# Reading a minibinder's interface with adenine deaminase

A leucine on a loop of the target, adenine deaminase from Gammaproteobacteria, meets both the opening loop and the third helix of a 65-residue minibinder. Around it lie more hydrophobic side chains, mixed with polar and charged ones.

Target sequence (possibly one domain of the protein): MPCNLRPGKRYRVIDVIHNELITHSHSSVYSENGFDRDDVSFIAVLERYGQRLAPACGLLGGFGLNEGALAATVSHDSHNIVVIGRSAEEMALAVNQVIQDGGGLCVVRNGQVQSHLPLPIAGLMSTDTAQLLAEQIDALKAAARECGPLPDEPFIQMAFLSLPVIPALKLTSQGLFDGEKFAFTTLEVTE

Starting binder: HNSYVPFAGLFEAYEAGKLDEFEDQFDRMEELAERIIAGEDDDIEELEDELRDIAADVLMRWALR

Computed backbone of the complex, before any changes:
Amino acid sequence: MPCNLRPGKRYRVIDVIHNELITHSHSSVYSENGFDRDDVSFIAVLERYGQRLAPACGLLGGFGLNEGALAATVSHDSHNIVVIGRSAEEMALAVNQVIQDGGGLCVVRNGQVQSHLPLPIAGLMSTDTAQLLAEQIDALKAAARECGPLPDEPFIQMAFLSLPVIPALKLTSQGLFDGEKFAFTTLEVTE
Amino acid sequence: HNSYVPFAGLFEAYEAGKLDEFEDQFDRMEELAERIIAGEDDDIEELEDELRDIAADVLMRWALR
């Protein structure tokens, strides 16, 4: 379990609108049989240099990830990795690959890294030729599409899930942020 | 140093010429990348931070237009 969820509780969900930067803030009840929705995956934001011991964790709905995990270095906060996934094991594998690469993008499925793209210059740029990079991006997107019906640009969409200035609900390295109230909030919904 | 292609998420838009308004920003990012790879500067982390700041600004402005 990537997040410490307890059965019988309601948790906030970052609901993705495909190919849009804004999200909805909704919720889902967690039970012994999982969530009361079938489209919930985990999302985490980690600092690349280990300044925080624990990742910030949240729930993501509507992204279209049916299996596996995706990890990416984010452009707007140079020290962070965003990872989404269905299991802690696959999410860790994706994050570890991005760390090993010195920054980049990664797709994990069936417990294995299916495709990864090192971006060693600041976590954003490659030294490979434009032709080779295009081939690597195509392979990465093909691998990602095998994980489910994702947005057209899943890694761009992921980058904006951690940008709190864009409403409604986003996940930062410091926690879950409610952009409408301009304040951090809790994962568990309490009345 | 064969290609300092802007971050992979905008690669197709960059190749299609859809990011021409950011030409100066991409020129600066390439200059920073060349200096980072050359390793001749004293504080590579500062260069990387500037590169990331420019990239974040481009991505934000492109997405919000």

Every structure here is predicted, and every outcome is computed from those structures, with nothing measured. Each variant is built on and compared with the current lead, initially the starting binder. All changes are in the binder, and the residues they touch belong to the target.

## L to F at position 10, I to V at position 37, L to R at position 51

Q: Binder L10 grazes I156, I37 rests on I121 and T127, and L51 covers L124 and M125. What happens when all three change?

A: The predicted effect is strongly negative, so the lead stays. No reliable pose emerges. Arginine's charge plausibly suits the greasy L124 and M125 poorly, but the changes cannot be separated.

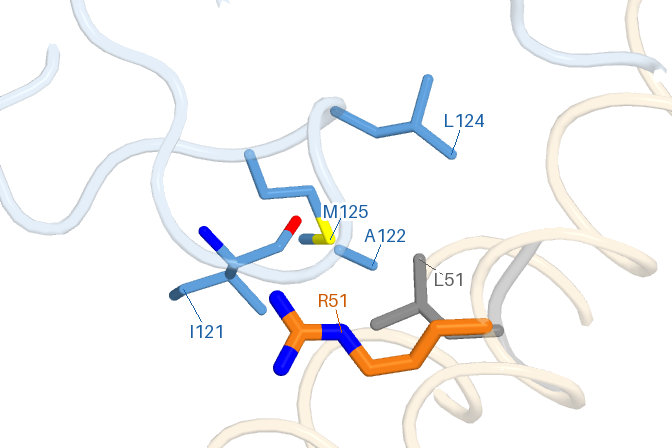
L to R at position 51, overlaid on the earlier pose near L124 and M125, with the old side chain gray, the new orange and target residues blue. The close-ups each come from a single predicted structure, whose polar contacts are dashed; the text counts only contacts that most of the models share.

## S to R at position 3, E to D at position 23, F to L at position 26

Q: Binder S3 touches T129 and A130 and hydrogen-bonds to the D128 and A130 backbone, while E23 and F26 have no steady partner. How does this variant fare?

A: The predicted effect is neutral, and nothing is kept. R3 only brushes S126 to D128, suggesting the serine's bonds are dispensable. The other two positions still make no steady contact.

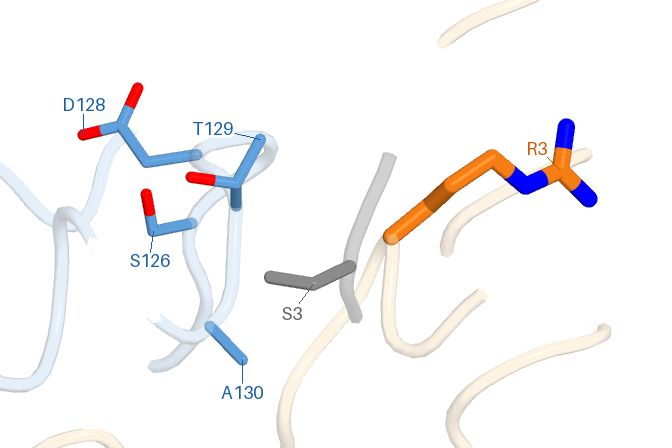
S to R at position 3, with S126, D128, T129 and A130.

## L to V at position 10, E to Y at position 12

Q: Binder L10 skims I156, and E12 forms a salt bridge with K141 close to the acidic D138 and E153. What follows?

A: With a negligible predicted effect, the lead is unchanged. V10 has no steady contact, and Y12 lies against I156. New packing and relief from like charges may offset the lost salt bridge.

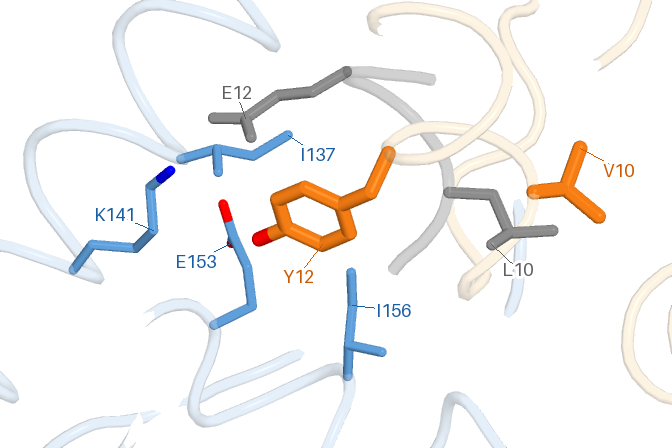
E to Y at position 12 and L to V at position 10, overlaid on the new pose near I137, K141, E153 and I156.

## F to L at position 11, I to V at position 37, A to G at position 63

Q: Binder F11 sits on L133, A134 and I137, I37 on I121 and T127, and A63 on the target's L21 and F160. What does shrinking them do?

A: The predicted effect is about nil, and the lead holds. L11 retains A134 and I137, V37 retains I121, and G63 scarcely reaches its partners. The remaining hydrophobic contact apparently suffices.

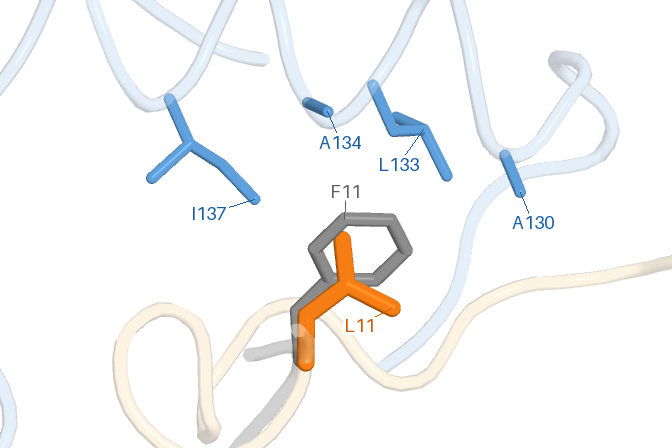
F to L at position 11, with A130, L133, A134 and I137.

## G to D at position 9, F to M at position 11, R to Y at position 52

Q: Binder G9 grazes E153 and I156, and F11 covers L133, A134 and I137. R52 touches S78, A122 and L124 and hydrogen-bonds to the A122 backbone, near the target's like-charged R48. What is the result?

A: The predicted effect is negative, and the variant is dropped. Its placement is uncertain. Aspartate near E153 could be repelled, and tyrosine may not reproduce arginine's long reach.

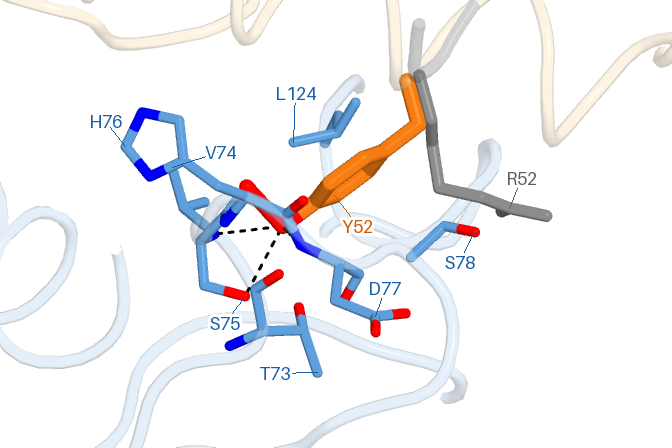
R to Y at position 52, with T73 to S78 and L124.

## F to D at position 11, E to V at position 48, R to I at position 52

Q: Binder F11 lies on L133, A134 and I137, E48 meets A122, and R52 spans S78, A122 and L124. How do the replacements compare?

A: They are discarded, as the predicted effect is negative. No dependable pose is found. A charge against the hydrophobic helix face is one suspect, and losing R52 is another.

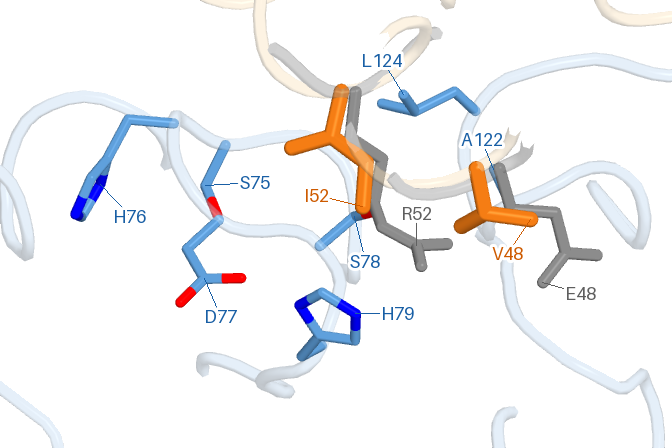
R to I at position 52 and E to V at position 48, with S75 to H79, A122 and L124.

## I to V at position 37, E to F at position 45, L to R at position 51

Q: Binder I37 touches I121 and T127, E45 has no steady partner, and L51 covers L124 and M125. What does this combination do?

A: A negative predicted effect leaves the lead in place, and the pose is unresolved. V37 is tolerated in another variant, so suspicion falls on R51, although it is never tested alone.

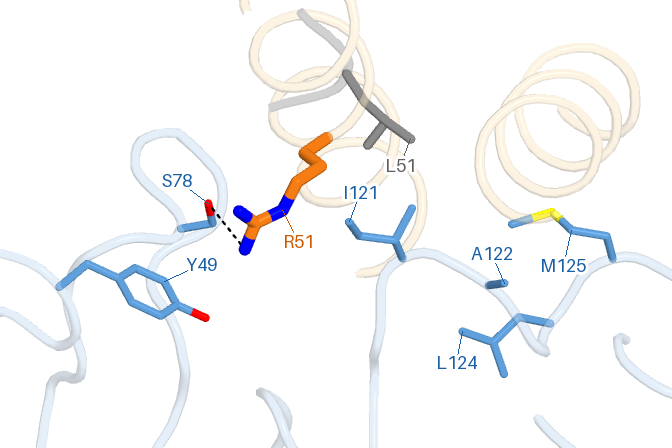
L to R at position 51, with I121, A122, L124 and M125.

## L to M at position 10, F to Y at position 11

Q: Binder L10 brushes I156, and F11 lies along L133, A134 and I137. Do these similar side chains make a difference?

A: The predicted effect is neutral, so neither is kept. M10 has no steady contact, while Y11 touches A130 and A134. This helix face seems to accept either ring.

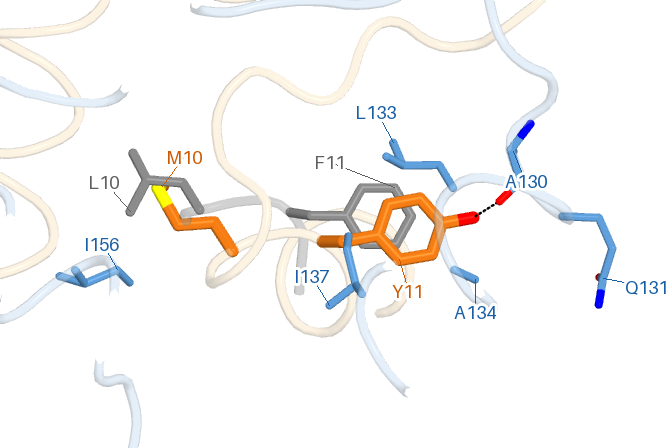
F to Y at position 11 and L to M at position 10, with A130, L133, A134, I137 and I156.

## V to Y at position 5, P to H at position 6, G to L at position 9

Q: In the binder's opening loop, V5 touches L133, P6 grazes L124, and G9 grazes E153 and I156. What comes of these replacements?

A: The predicted effect is large and positive, and this becomes the current lead. Y5 lies on I121 and T127, H6 on A130 and L133, and L9 on F155 and I156. Backbone hydrogen bonds join binder H6 to S126 and binder A8 to L124, and A8 also gains L119. The loop probably benefits from combining hydrophobic cover with backbone pairing, though no single change can take the credit.

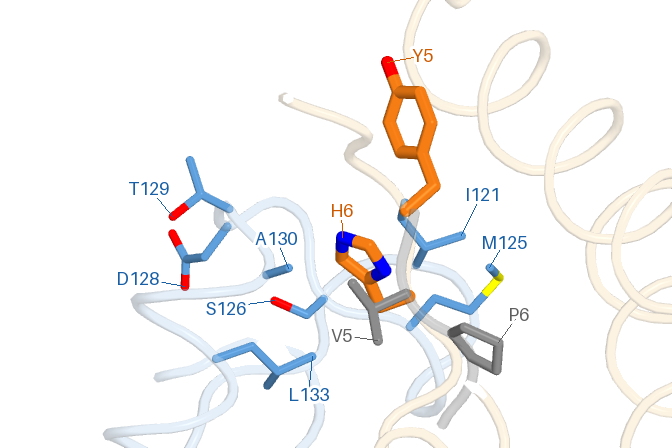
V to Y at position 5 and P to H at position 6, overlaid on the new pose near I121, S126, A130 and L133.

## H to P at position 6, I to L at position 37, A to F at position 56

Q: Binder H6 pairs with the S126 backbone and touches A130 and L133, I37 meets I121, and A56 meets H76. How does the variant compare?

A: Its predicted effect is negligible, and the lead stands. P6 keeps the backbone bond, suggesting histidine is not essential. L37 adds T127, and F56 spreads over V74, S75, H76 and L124, without net benefit.

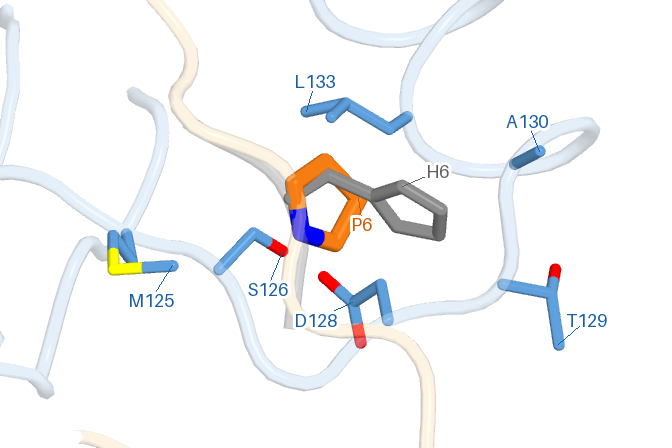
H to P at position 6, with M125, S126, A130 and L133.

## L to Y at position 10, E to L at position 48

Q: Binder L10 just reaches I156, and E48 rests on A122. What does changing both do?

A: The pair is rejected for a strongly negative predicted effect. Y10 finds no steady partner, and L48 hardly meets A122. Binder L9 loses F155 and F11 loses L133, but other contacts appear, so the size of the drop is unexplained.

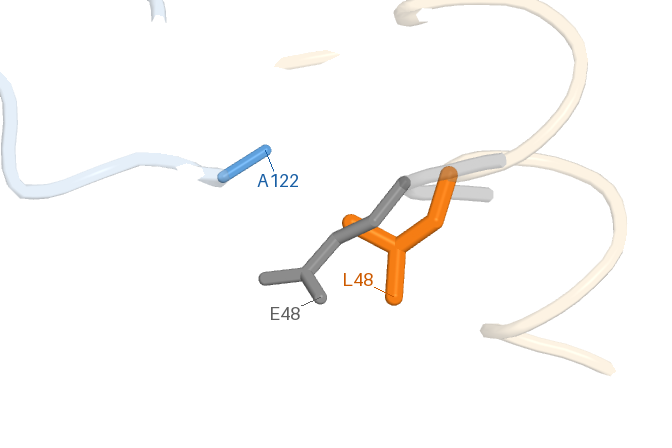
E to L at position 48, beside A122.

## Y to K at position 4, A to T at position 55

Q: Binder Y4 touches T129, and A55 skims S75 and L124. What is the outcome?

A: The predicted effect is positive, and both changes enter the current lead. T55 packs against L124, although binder L51 loses that contact. K4 only brushes S126 to D128, while binder L9 gains V74 and I36 gains I121. Threonine's extra bulk may fill a gap, and lysine may suit the acidic D128, though no salt bridge appears.

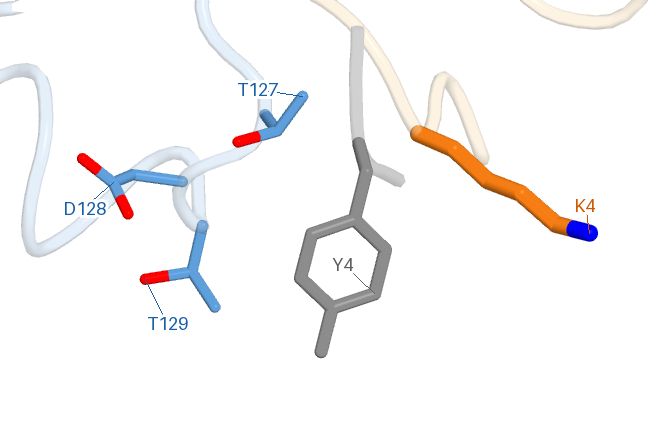
Y to K at position 4, with T127, D128 and T129.

## A to M at position 8, A to M at position 33, R to N at position 52

Q: Binder A8 touches L119 and pairs with the L124 backbone, A33 meets I121 and M125, and R52 meets S78 and L124. What happens here?

A: The predicted effect is sharply negative, so the lead is retained. The binder has no trustworthy placement. Methionine may crowd either alanine's space, and asparagine lacks arginine's reach.

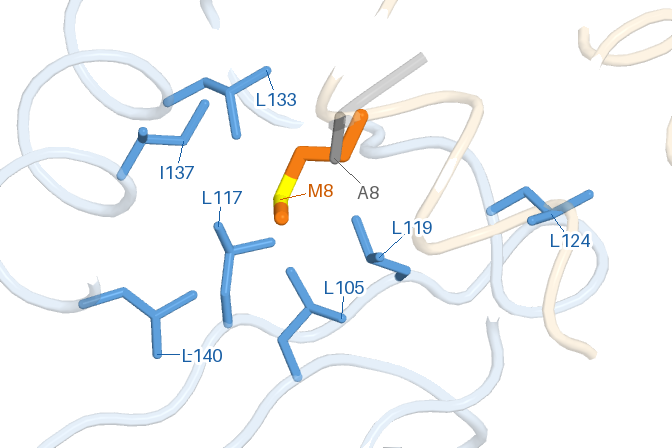
A to M at position 8, overlaid on the earlier pose near L105, L117, L119 and L124.

## S to H at position 3, A to F at position 56, A to V at position 63

Q: Binder S3 now has no steady partner, A56 touches H76, and A63 touches the target's L21 and F160. What do larger side chains do?

A: A positive predicted effect makes this the current lead. F56 covers V74, S75, H76, A159 and F160, V63 keeps L21, and H3 makes no steady contact. Binder L51 regains L124. The ring's broad packing may help, but F56 also appears in an earlier neutral variant, so its surroundings probably matter.

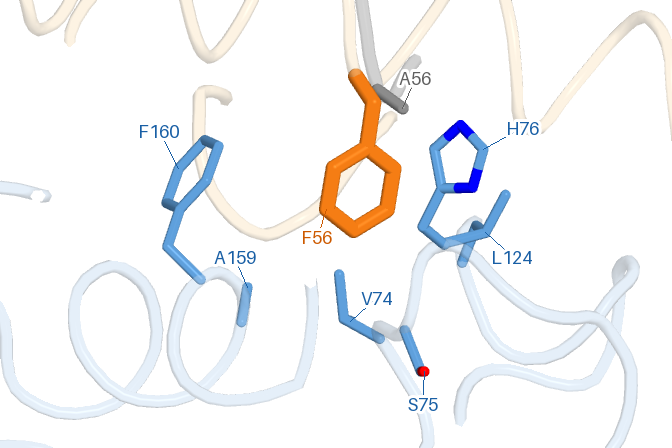
A to F at position 56, with V74, S75, H76, A159 and F160.

## A to L at position 8, L to I at position 51

Q: Binder A8 sits against L119 and pairs with the L124 backbone, while L51 covers L124 and M125. How do these hydrophobic swaps fare?

A: Neither is kept, because the predicted effect is large and negative. I51 holds the same partners, but L8 shifts to I137, losing L119 and the backbone bond. Together with the methionine variant, this suggests little room at position 8.

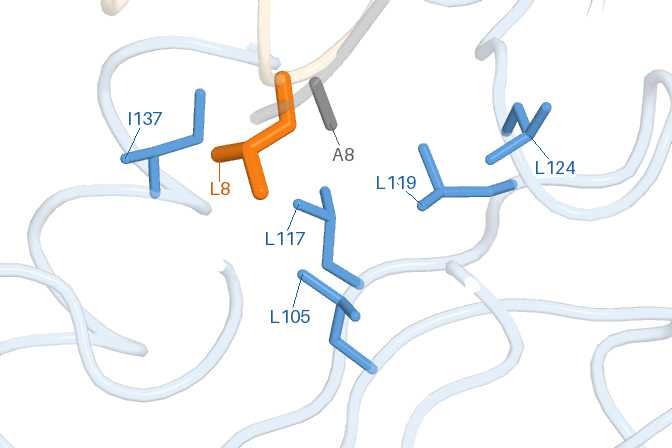
A to L at position 8, with L105, L117, L119, L124 and I137.

## Y to G at position 5, D to E at position 49, V to I at position 63

Q: Binder Y5 lies on I121 and T127, D49 grazes S78, and V63 touches the target's L21. What results?

A: The predicted effect is heavily negative, and the lead remains. G5 only skims the target, E49 has no steady contact, and I63 adds I156 and F160. Binder A8 loses its backbone bond to L124, so removing the ring probably loosens the loop.

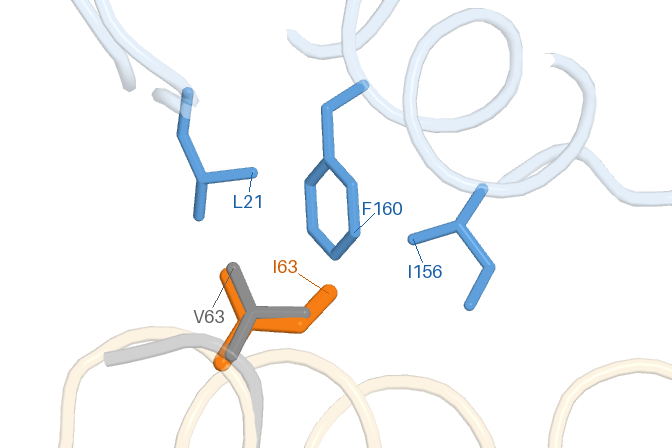
V to I at position 63, with the target's L21, I156 and F160.

## L to M at position 59, M to V at position 60, V to Y at position 63

Q: Binder L59 touches I156 and F160, M60 touches F160, and V63 touches the target's L21. What does reshaping this helix end do?

A: The predicted effect is neutral, leaving the lead as it is. M59 keeps its partners, V60 adds L21, and Y63 reaches the target's N19, E20, L21, I156 and F160. Binder F56 loses F160, so the new contacts may partly replace existing packing.

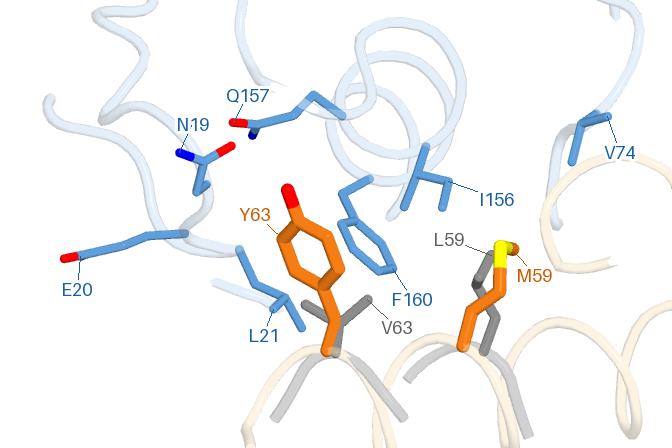
V to Y at position 63 and L to M at position 59, with the target's N19, E20, L21, I156 and F160.

## What this target wants from a binder

The best design is the variant that introduces H3, F56 and V63, carrying forward K4, Y5, H6, L9 and T55. Its modelled interface is confident, and the predicted effect relative to the start is large and positive.

Final binder: HNHKYHFALLFEAYEAGKLDEFEDQFDRMEELAERIIAGEDDDIEELEDELRDITFDVLMRWVLR

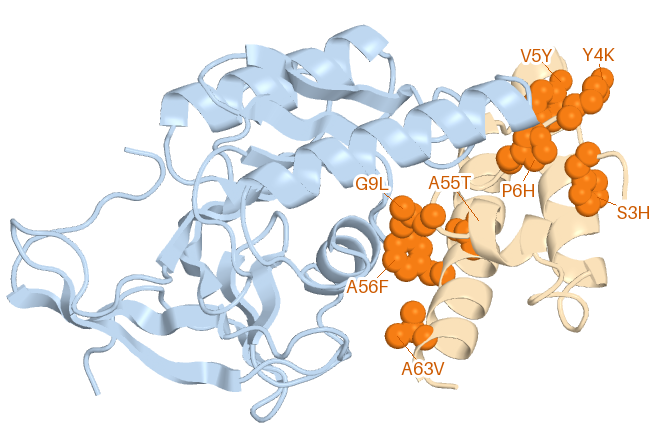
The whole final complex, with the target pale blue, the binder pale orange and side chains that differ from the start as orange spheres.

The predictions favor an opening loop whose backbone pairs with the target's S126 and L124 through binder positions 6 and 8. Around those bonds, they favor an aromatic at position 5 for I121, alanine at 8 beside L119, and leucine at 9 for V74, F155 and I156. Position 11 accepts phenylalanine, leucine or tyrosine against the helix bearing A134.

Along the binder's third helix, they favor leucine at 51 on L124 and M125, arginine at 52 by S78, threonine at 55 on L124, and phenylalanine at 56 between H76 and F160. Hydrophobic residues at 59 and 60 cover F160, while positions 3 and 63 appear permissive.

The predictions discourage bulk at position 8, glycine at 5, acids at 9 or 11, arginine at 51, and replacing E48 or R52. Every variant combines several changes, so each of these preferences is an inference.